# Substitutions in a minibinder against a Nonomuraea TPR protein

The target is a tetratricopeptide (TPR) repeat protein from Nonomuraea.

Target sequence: MNNLGLALREVRRFEEAIAAHEQATAIHREVGDRHAEGRALNNVGIALQQVWRFEEAIASHQQAATIFEAFGDHYSRDIALANLAEDRRLRDE

Starting binder: MTEAQKEFFELIDRKFKKYRKKAKKLLKKFPKDHKVAKKVRKDLKEIEKAYKEAKKIVEDEKASPESIEKAMLILGAALMQLVKDLRTLKAQ

Co-folded model of the target and the binder:
């Protein structure tokens, strides 16, 4: 498989991951599992970053950080905030 | 192209030109046989191909929205690989 074919497969993998994590986010929100929602949002943001959707990545990571802060989960919050900082750096750089 | 596709292409185009320039500058600091520098040179060749193809498709009045999206995604993926490898090279 040539490098362009490999690149396309990688992008499809990220797009599939975005869809799966967004669905997980919606399910966790519906059932009221806020901490799991935060984890799914962080994963959505990571995948969005890989496909240059930085504004959406920032929003997802910010929402994740807000959820983790409300639970007192500072470890997960700090990871989400670090991911948010990277989103902004890539967007602005 | 949709407005969203136009905005995405403009972002990728600006980033491509910026990182291509950064990569060429940084590569001057490393010998030709440096393993990470060789990876960056390979990344540059791949992104040049992806950029030419994407630009041709974007400028084609008959290009389908699907072909435009695919070309932009390939270009974006190639660019992200260059960004990652540049970060690695810069840390050397």
């Amino acid at each position: 498989m040539n490098n362009l074919g490999l690149a396309l497969r990688e992008v499809r993998r990220f797009e599939e991951a975005i869809a799966a994590h967004e669905q997980a986010t919606a399910i966790h929100r519906e059932v009221g599992d806020r901490h799991a929602e935060g984890r799914a949002l962080n994963n959505v943001g990571i995948a969005l970053q890989q496909v240059w959707r930085f504004e959406e990545a920032i929003a997802s990571h910010q929402q994740a950080a807000t959820i983790f802060e409300a639970f007192g989960d500072h470890y997960s919050r700090d990871i989400a905030l670090a991911n948010l900082a990277e989103d902004r750096r890539l967007r602005d750089e | 192209m949709t407005e969203a596709q136009k905005e995405f292409f403009e972002l990728i185009d600006r980033k491509f030109k910026k990182y291509r320039k950064k990569a060429k500058k940084l590569l001057k600091k490393f010998p030709k046989d440096h393993k990470v520098a060789k990876k960056v040179r390979k990344d540059l060749k791949e992104i040049e191909k992806a950029y030419k193809e994407a630009k041709k498709i974007v400028e084609d009045e008959k290009a389908s929205p699907e072909s435009i999206e695919k070309a932009m995604l390939i270009l974006g993926a190639a660019l992200m690989q260059l960004v990652k490898d540049l970060r690695t090279l810069k840390a050397q």

All structures and binding changes here are computational predictions, and none has been measured.

## Step 1: L11->N/M80->V

This pair is expected to hurt badly. In the parent sequence, binder L11 rests against target F54, while M80 lies against target Q50 and W52. The variant cannot be placed reliably on the target. Making one side chain polar and shortening the other probably removes nonpolar cover from the two aromatic rings, though the effects can't be separated.

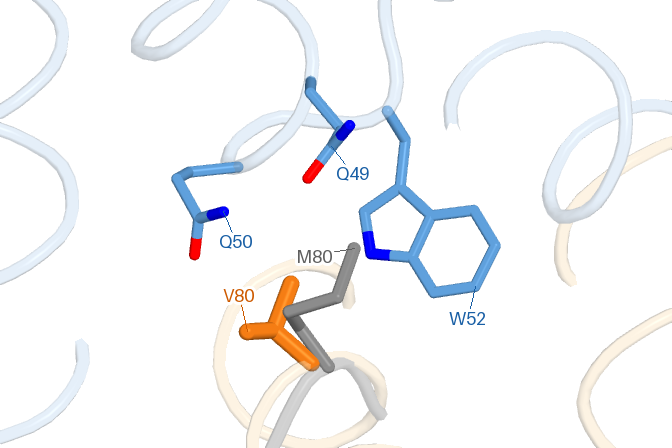
M80->V laid onto the parent's pose near target Q49, Q50 and W52, with the old side chain gray, the new one orange and target residues blue. Here and below, any dashes link polar atoms that lie close in one sampled model; only those that persist from model to model count as bonds in the text.

## Step 2: L11->T/Y19->D

The calculation strongly disfavors these substitutions. The parent's L11 touches target F54 and its Y19 hydrogen-bonds to target E93, but no dependable binding mode emerges for the variant. Threonine has less reach than leucine, and aspartate brings negative charge near a glutamate, so either could be responsible.

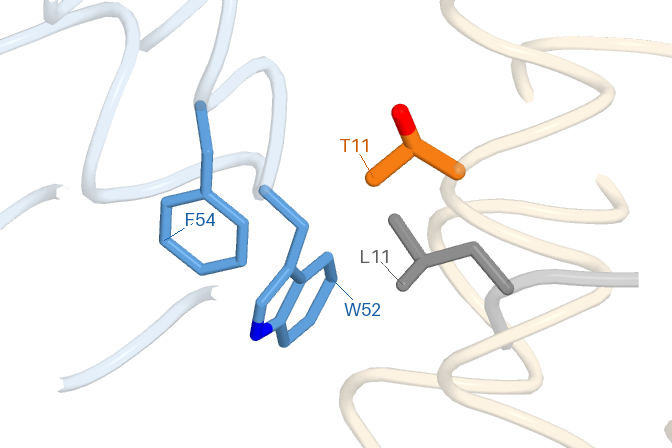
L11->T with target W52 and F54.

## Step 3: A77->V/V83->L

The predicted effect is essentially neutral, and the parent sequence stays. Binder A77 only grazes target A7 and V11, whereas valine sits against target E10, V11 and F14. Position 83 contacts target W52 with either side chain.

Binder M80 gains target F54 and L90, but L11 loses F54, and both K18's packing and K22's salt bridge with target E93 disappear. Binder R87 also ends up near the like-charged target R89. The gains and losses may simply cancel.

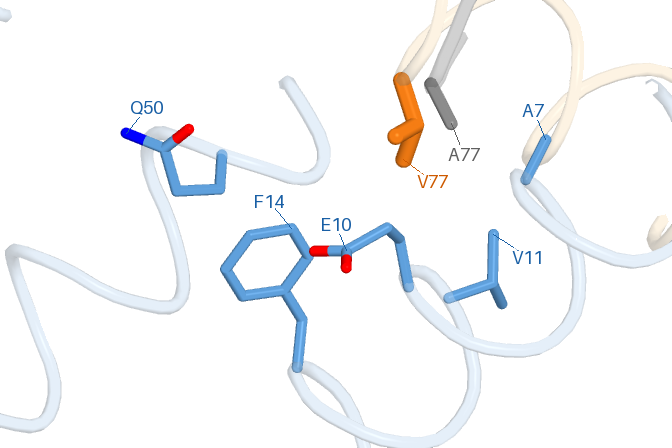
A77->V with target A7, E10, V11, F14 and Q50.

## Step 4: Y19->E

On its own, Y19->E is predicted to diminish binding sharply. The binder's tyrosine hydrogen-bonds to target E93, and with glutamate there the model finds no convincing complex. Both acids tried at this position would face a target carboxylate, which suggests charge repulsion.

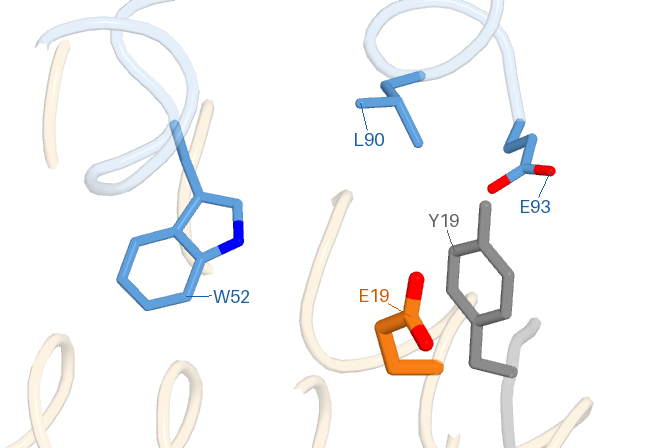
Y19->E with target W52, L90 and E93.

## Step 5: K15->F

The phenylalanine variant comes out far behind in the prediction. Binder K15 does two jobs: it lies against target W52 and hydrogen-bonds to the backbone of target L90, R91 and E93. Phenylalanine offers nonpolar surface but no side-chain donor, which may be why its placement on the target becomes uncertain.

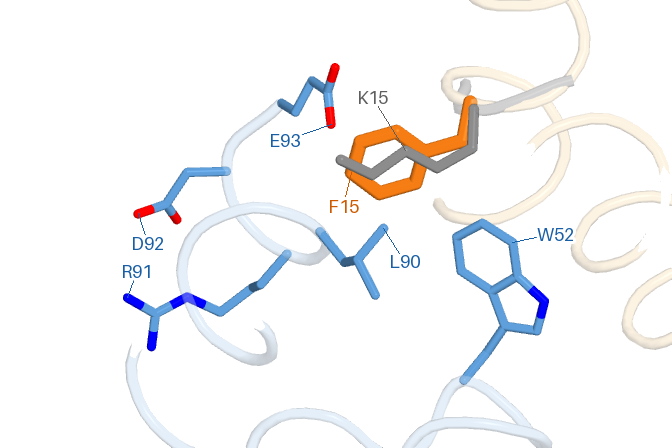
K15->F laid onto the parent's pose beside target W52 and L90 through E93.

## Step 6: K15->D/A77->L

Here the predicted effect is strongly negative. No trustworthy complex is left to inspect. Aspartate can neither donate K15's hydrogen bonds to the target backbone nor match its reach along target W52. Leucine adds bulk where A77 lightly brushes target A7 and V11. Step 5 makes the lost lysine a plausible cause, without clearing the leucine.

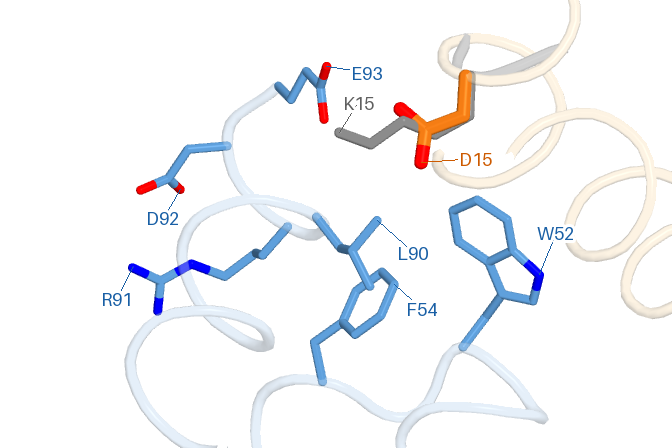
K15->D laid onto the parent's pose near target W52, F54 and L90 through E93.

## Step 7: L73->P/A77->L

These two are heavily disfavored by the calculation. The parent's L73 contacts target V11 and E15, with A77 one turn along the binder's third helix, and the variant has no well-defined docking position. Proline lacks the amide hydrogen needed within a helix and may distort it. Leucine could also crowd the interface, but it is never tested alone.

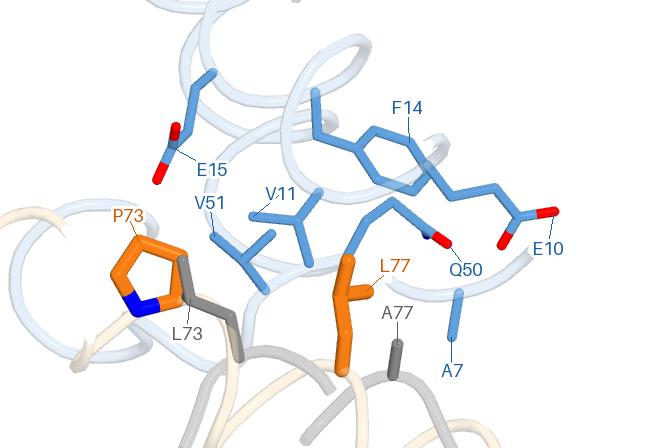
L73->P/A77->L with target A7, E10, V11, F14, E15, Q50 and V51.

## Step 8: G76->D

Aspartate at 76 is expected to hurt a great deal. The backbone of binder G76 hydrogen-bonds to target W52, so the third helix runs close to the target here. The model cannot settle on a complex for the variant, perhaps because a carboxylate is costly to bury beside target V51 and W52.

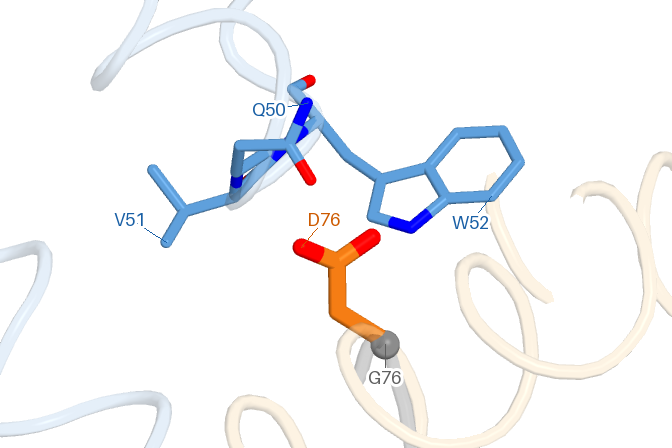
G76->D laid onto the parent's pose next to target Q50, V51 and W52.

## Step 9: I74->M/L79->Y

This variant falls well behind its parent in the prediction. Binder I74 normally meets target L8 and L79 meets target W52, but the new arrangement is too uncertain to read. Methionine is more flexible than isoleucine, and tyrosine is larger and more polar than leucine, so either might spoil a close fit.

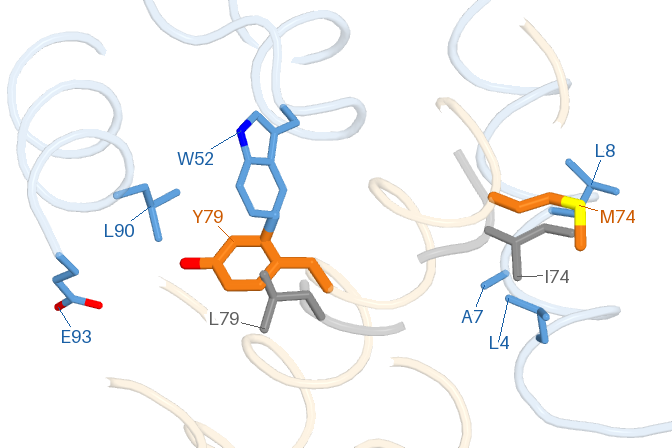
I74->M/L79->Y with target L4, A7, L8, W52, L90 and E93.

## Step 10: F8->Q

Predicted binding is about unchanged, so the substitution is not kept. Binder F8 lies against target W52, while glutamine hydrogen-bonds to that residue's backbone. Binder R87 again comes near target R89. The polar contact apparently makes up for the lost ring.

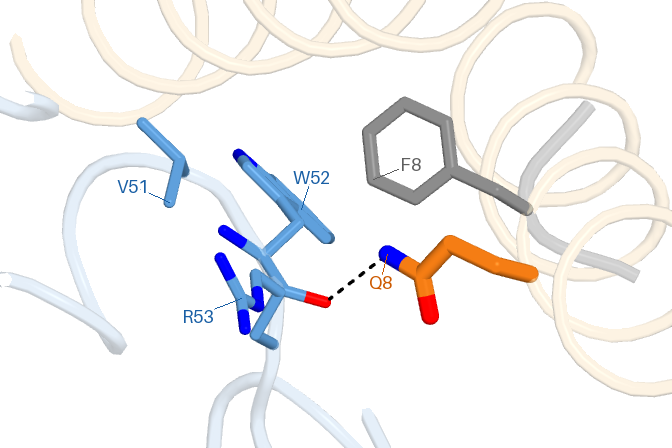
F8->Q with target V51, W52 and R53.

## Step 11: L11->R

The calculation goes firmly against arginine. It replaces the binder leucine that touches target F54, and no reliable bound arrangement results. With no second substitution involved, this supports the idea from steps 1 and 2 that position 11 needs a nonpolar side chain.

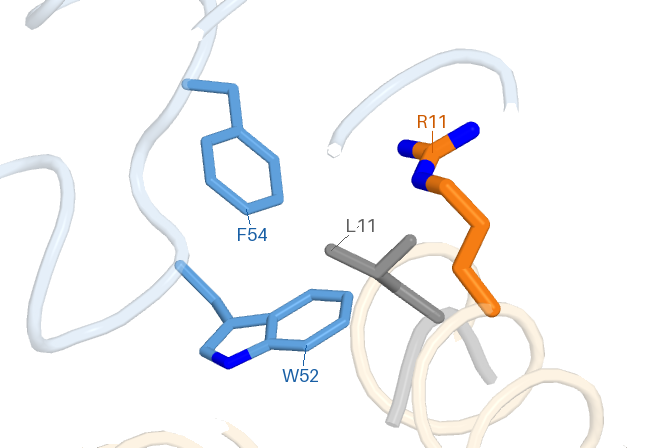
L11->R with target W52 and F54.

## Step 12: G76->I

G76->I is predicted to boost binding, and the variant becomes the parent sequence. Glycine's backbone hydrogen bond to target W52 gives way to isoleucine packing against target V11, and the binder shifts. Binder F8 gains target R53, A77 gains L8, and M80 gains V11. Binder Y19 and K22 lose their bonds to target E93, and E46 leaves target N3.

Set beside step 8, this suggests that position 76 accepts a side chain if it suits the nonpolar surroundings. Y19's hydrogen bond also looks dispensable, which fits repulsion as the problem in step 4.

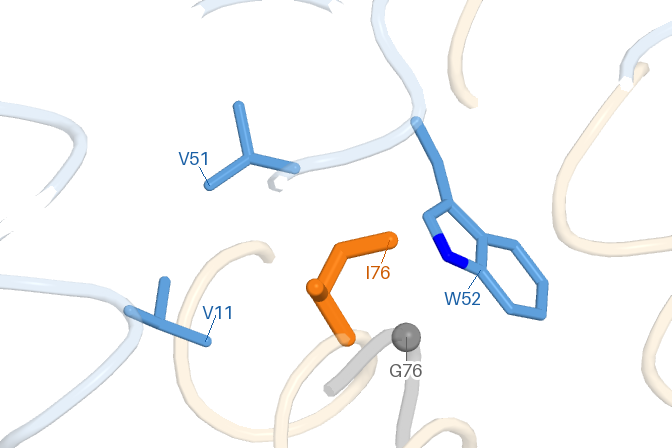
G76->I with target V11, V51 and W52.

## Step 13: A77->G

Removing this methyl group has a negative predicted effect. In the shifted parent, binder A77 nestles against target A7 and L8, whereas glycine only skims target L4, A7, L8 and V11. Lost packing and glycine's weaker helix preference are both plausible reasons.

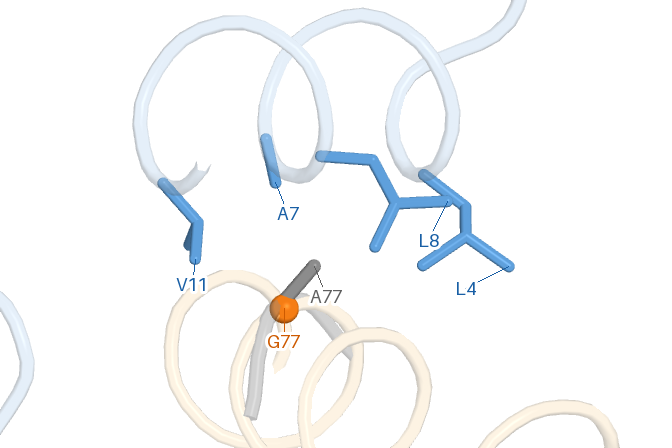
A77->G with target L4, A7, L8 and V11.

## Step 14: I12->L/L73->A

The pair comes out far ahead in the prediction, and both substitutions carry forward. Binder position 12 has only a glancing contact with target W52 before and after. L73 presses on target E15, while alanine just brushes target L8, V11 and E15. Binder I76 gains a contact with target V51.

A smaller residue at 73 that, unlike proline, favors a helix may let the binder seat better. The contacts don't fully explain so large a gain, and neither substitution is isolated.

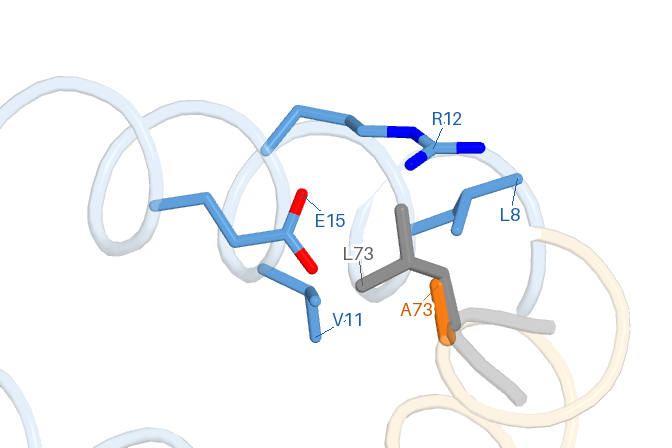
L73->A with target L8, V11, R12 and E15.

## Step 15: A4->K/L11->F

Together these are expected to help, giving a new parent sequence. Binder position 4 makes no lasting target contact as alanine or lysine. F11 keeps leucine's contact with target F54, now ring against ring. Binder R87 gains a salt bridge to target E93, while K15 loses its hydrogen bond to target L90 and K18 stops packing against E93.

Phenylalanine fits the nonpolar preference inferred at 11, though a contribution from K4 can't be excluded.

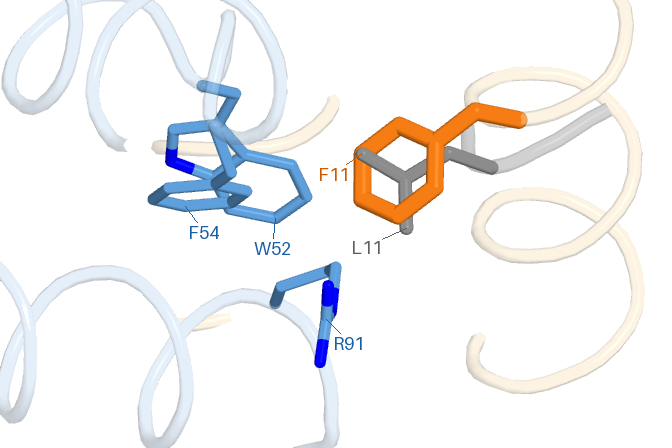
L11->F with target W52, F54 and R91.

## Step 16: L12->F/I76->W

A steep loss of binding is predicted for this combination, and it is dropped. The parent's L12 only grazes target W52 and its I76 fits against target V51, but the variant yields no credible complex. Tryptophan may be too large for a space that takes isoleucine, although F12 could also interfere.

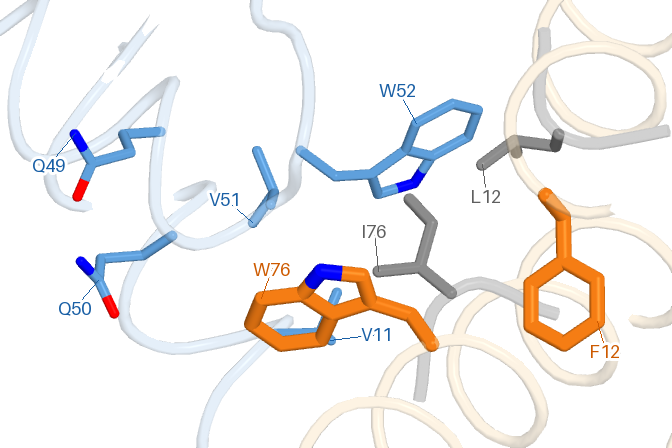
L12->F/I76->W with target V11, Q49, Q50, V51 and W52.

## The resulting design

The best design is the one from step 15, carrying A4->K/L11->F/I12->L/L73->A/G76->I. It comes out far ahead of the starting binder in the prediction, and its interface is modelled with confidence.

Final binder: MTEKQKEFFEFLDRKFKKYRKKAKKLLKKFPKDHKVAKKVRKDLKEIEKAYKEAKKIVEDEKASPESIEKAMAILIAALMQLVKDLRTLKAQ

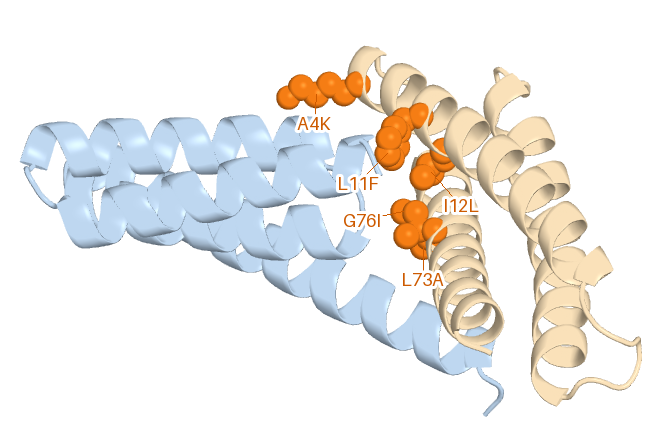
The whole final complex, with the target pale blue, the binder pale orange and side chains that differ from the start as orange spheres.

## What this target wants

The predictions favor a binder that surrounds target W52, here with F8, K15, L79, M80 and V83, and sets leucine or phenylalanine at 11 against target F54. Glutamine is tolerated at 8. They also favor lysine at 15, where it can donate hydrogen bonds to the backbone of target R91 and E93. Binder K18 and R87 add a backbone hydrogen bond and a salt bridge to E93.

Along the third helix, the modelled preference is for nonpolar side chains of the right size: I74 on target L8, I76 on target V51, and A77 on target A7 and L8. Alanine at 73 is favored in combination with L12.

The calculation argues against acids at 19 or 76, arginine at 11, phenylalanine at 15 and glycine at 77. Small polar residues at 11, aspartate at 15, proline at 73, leucine at 77, valine at 80 and larger aromatics at 12, 76 or 79 also look risky, though they appear only in paired substitutions.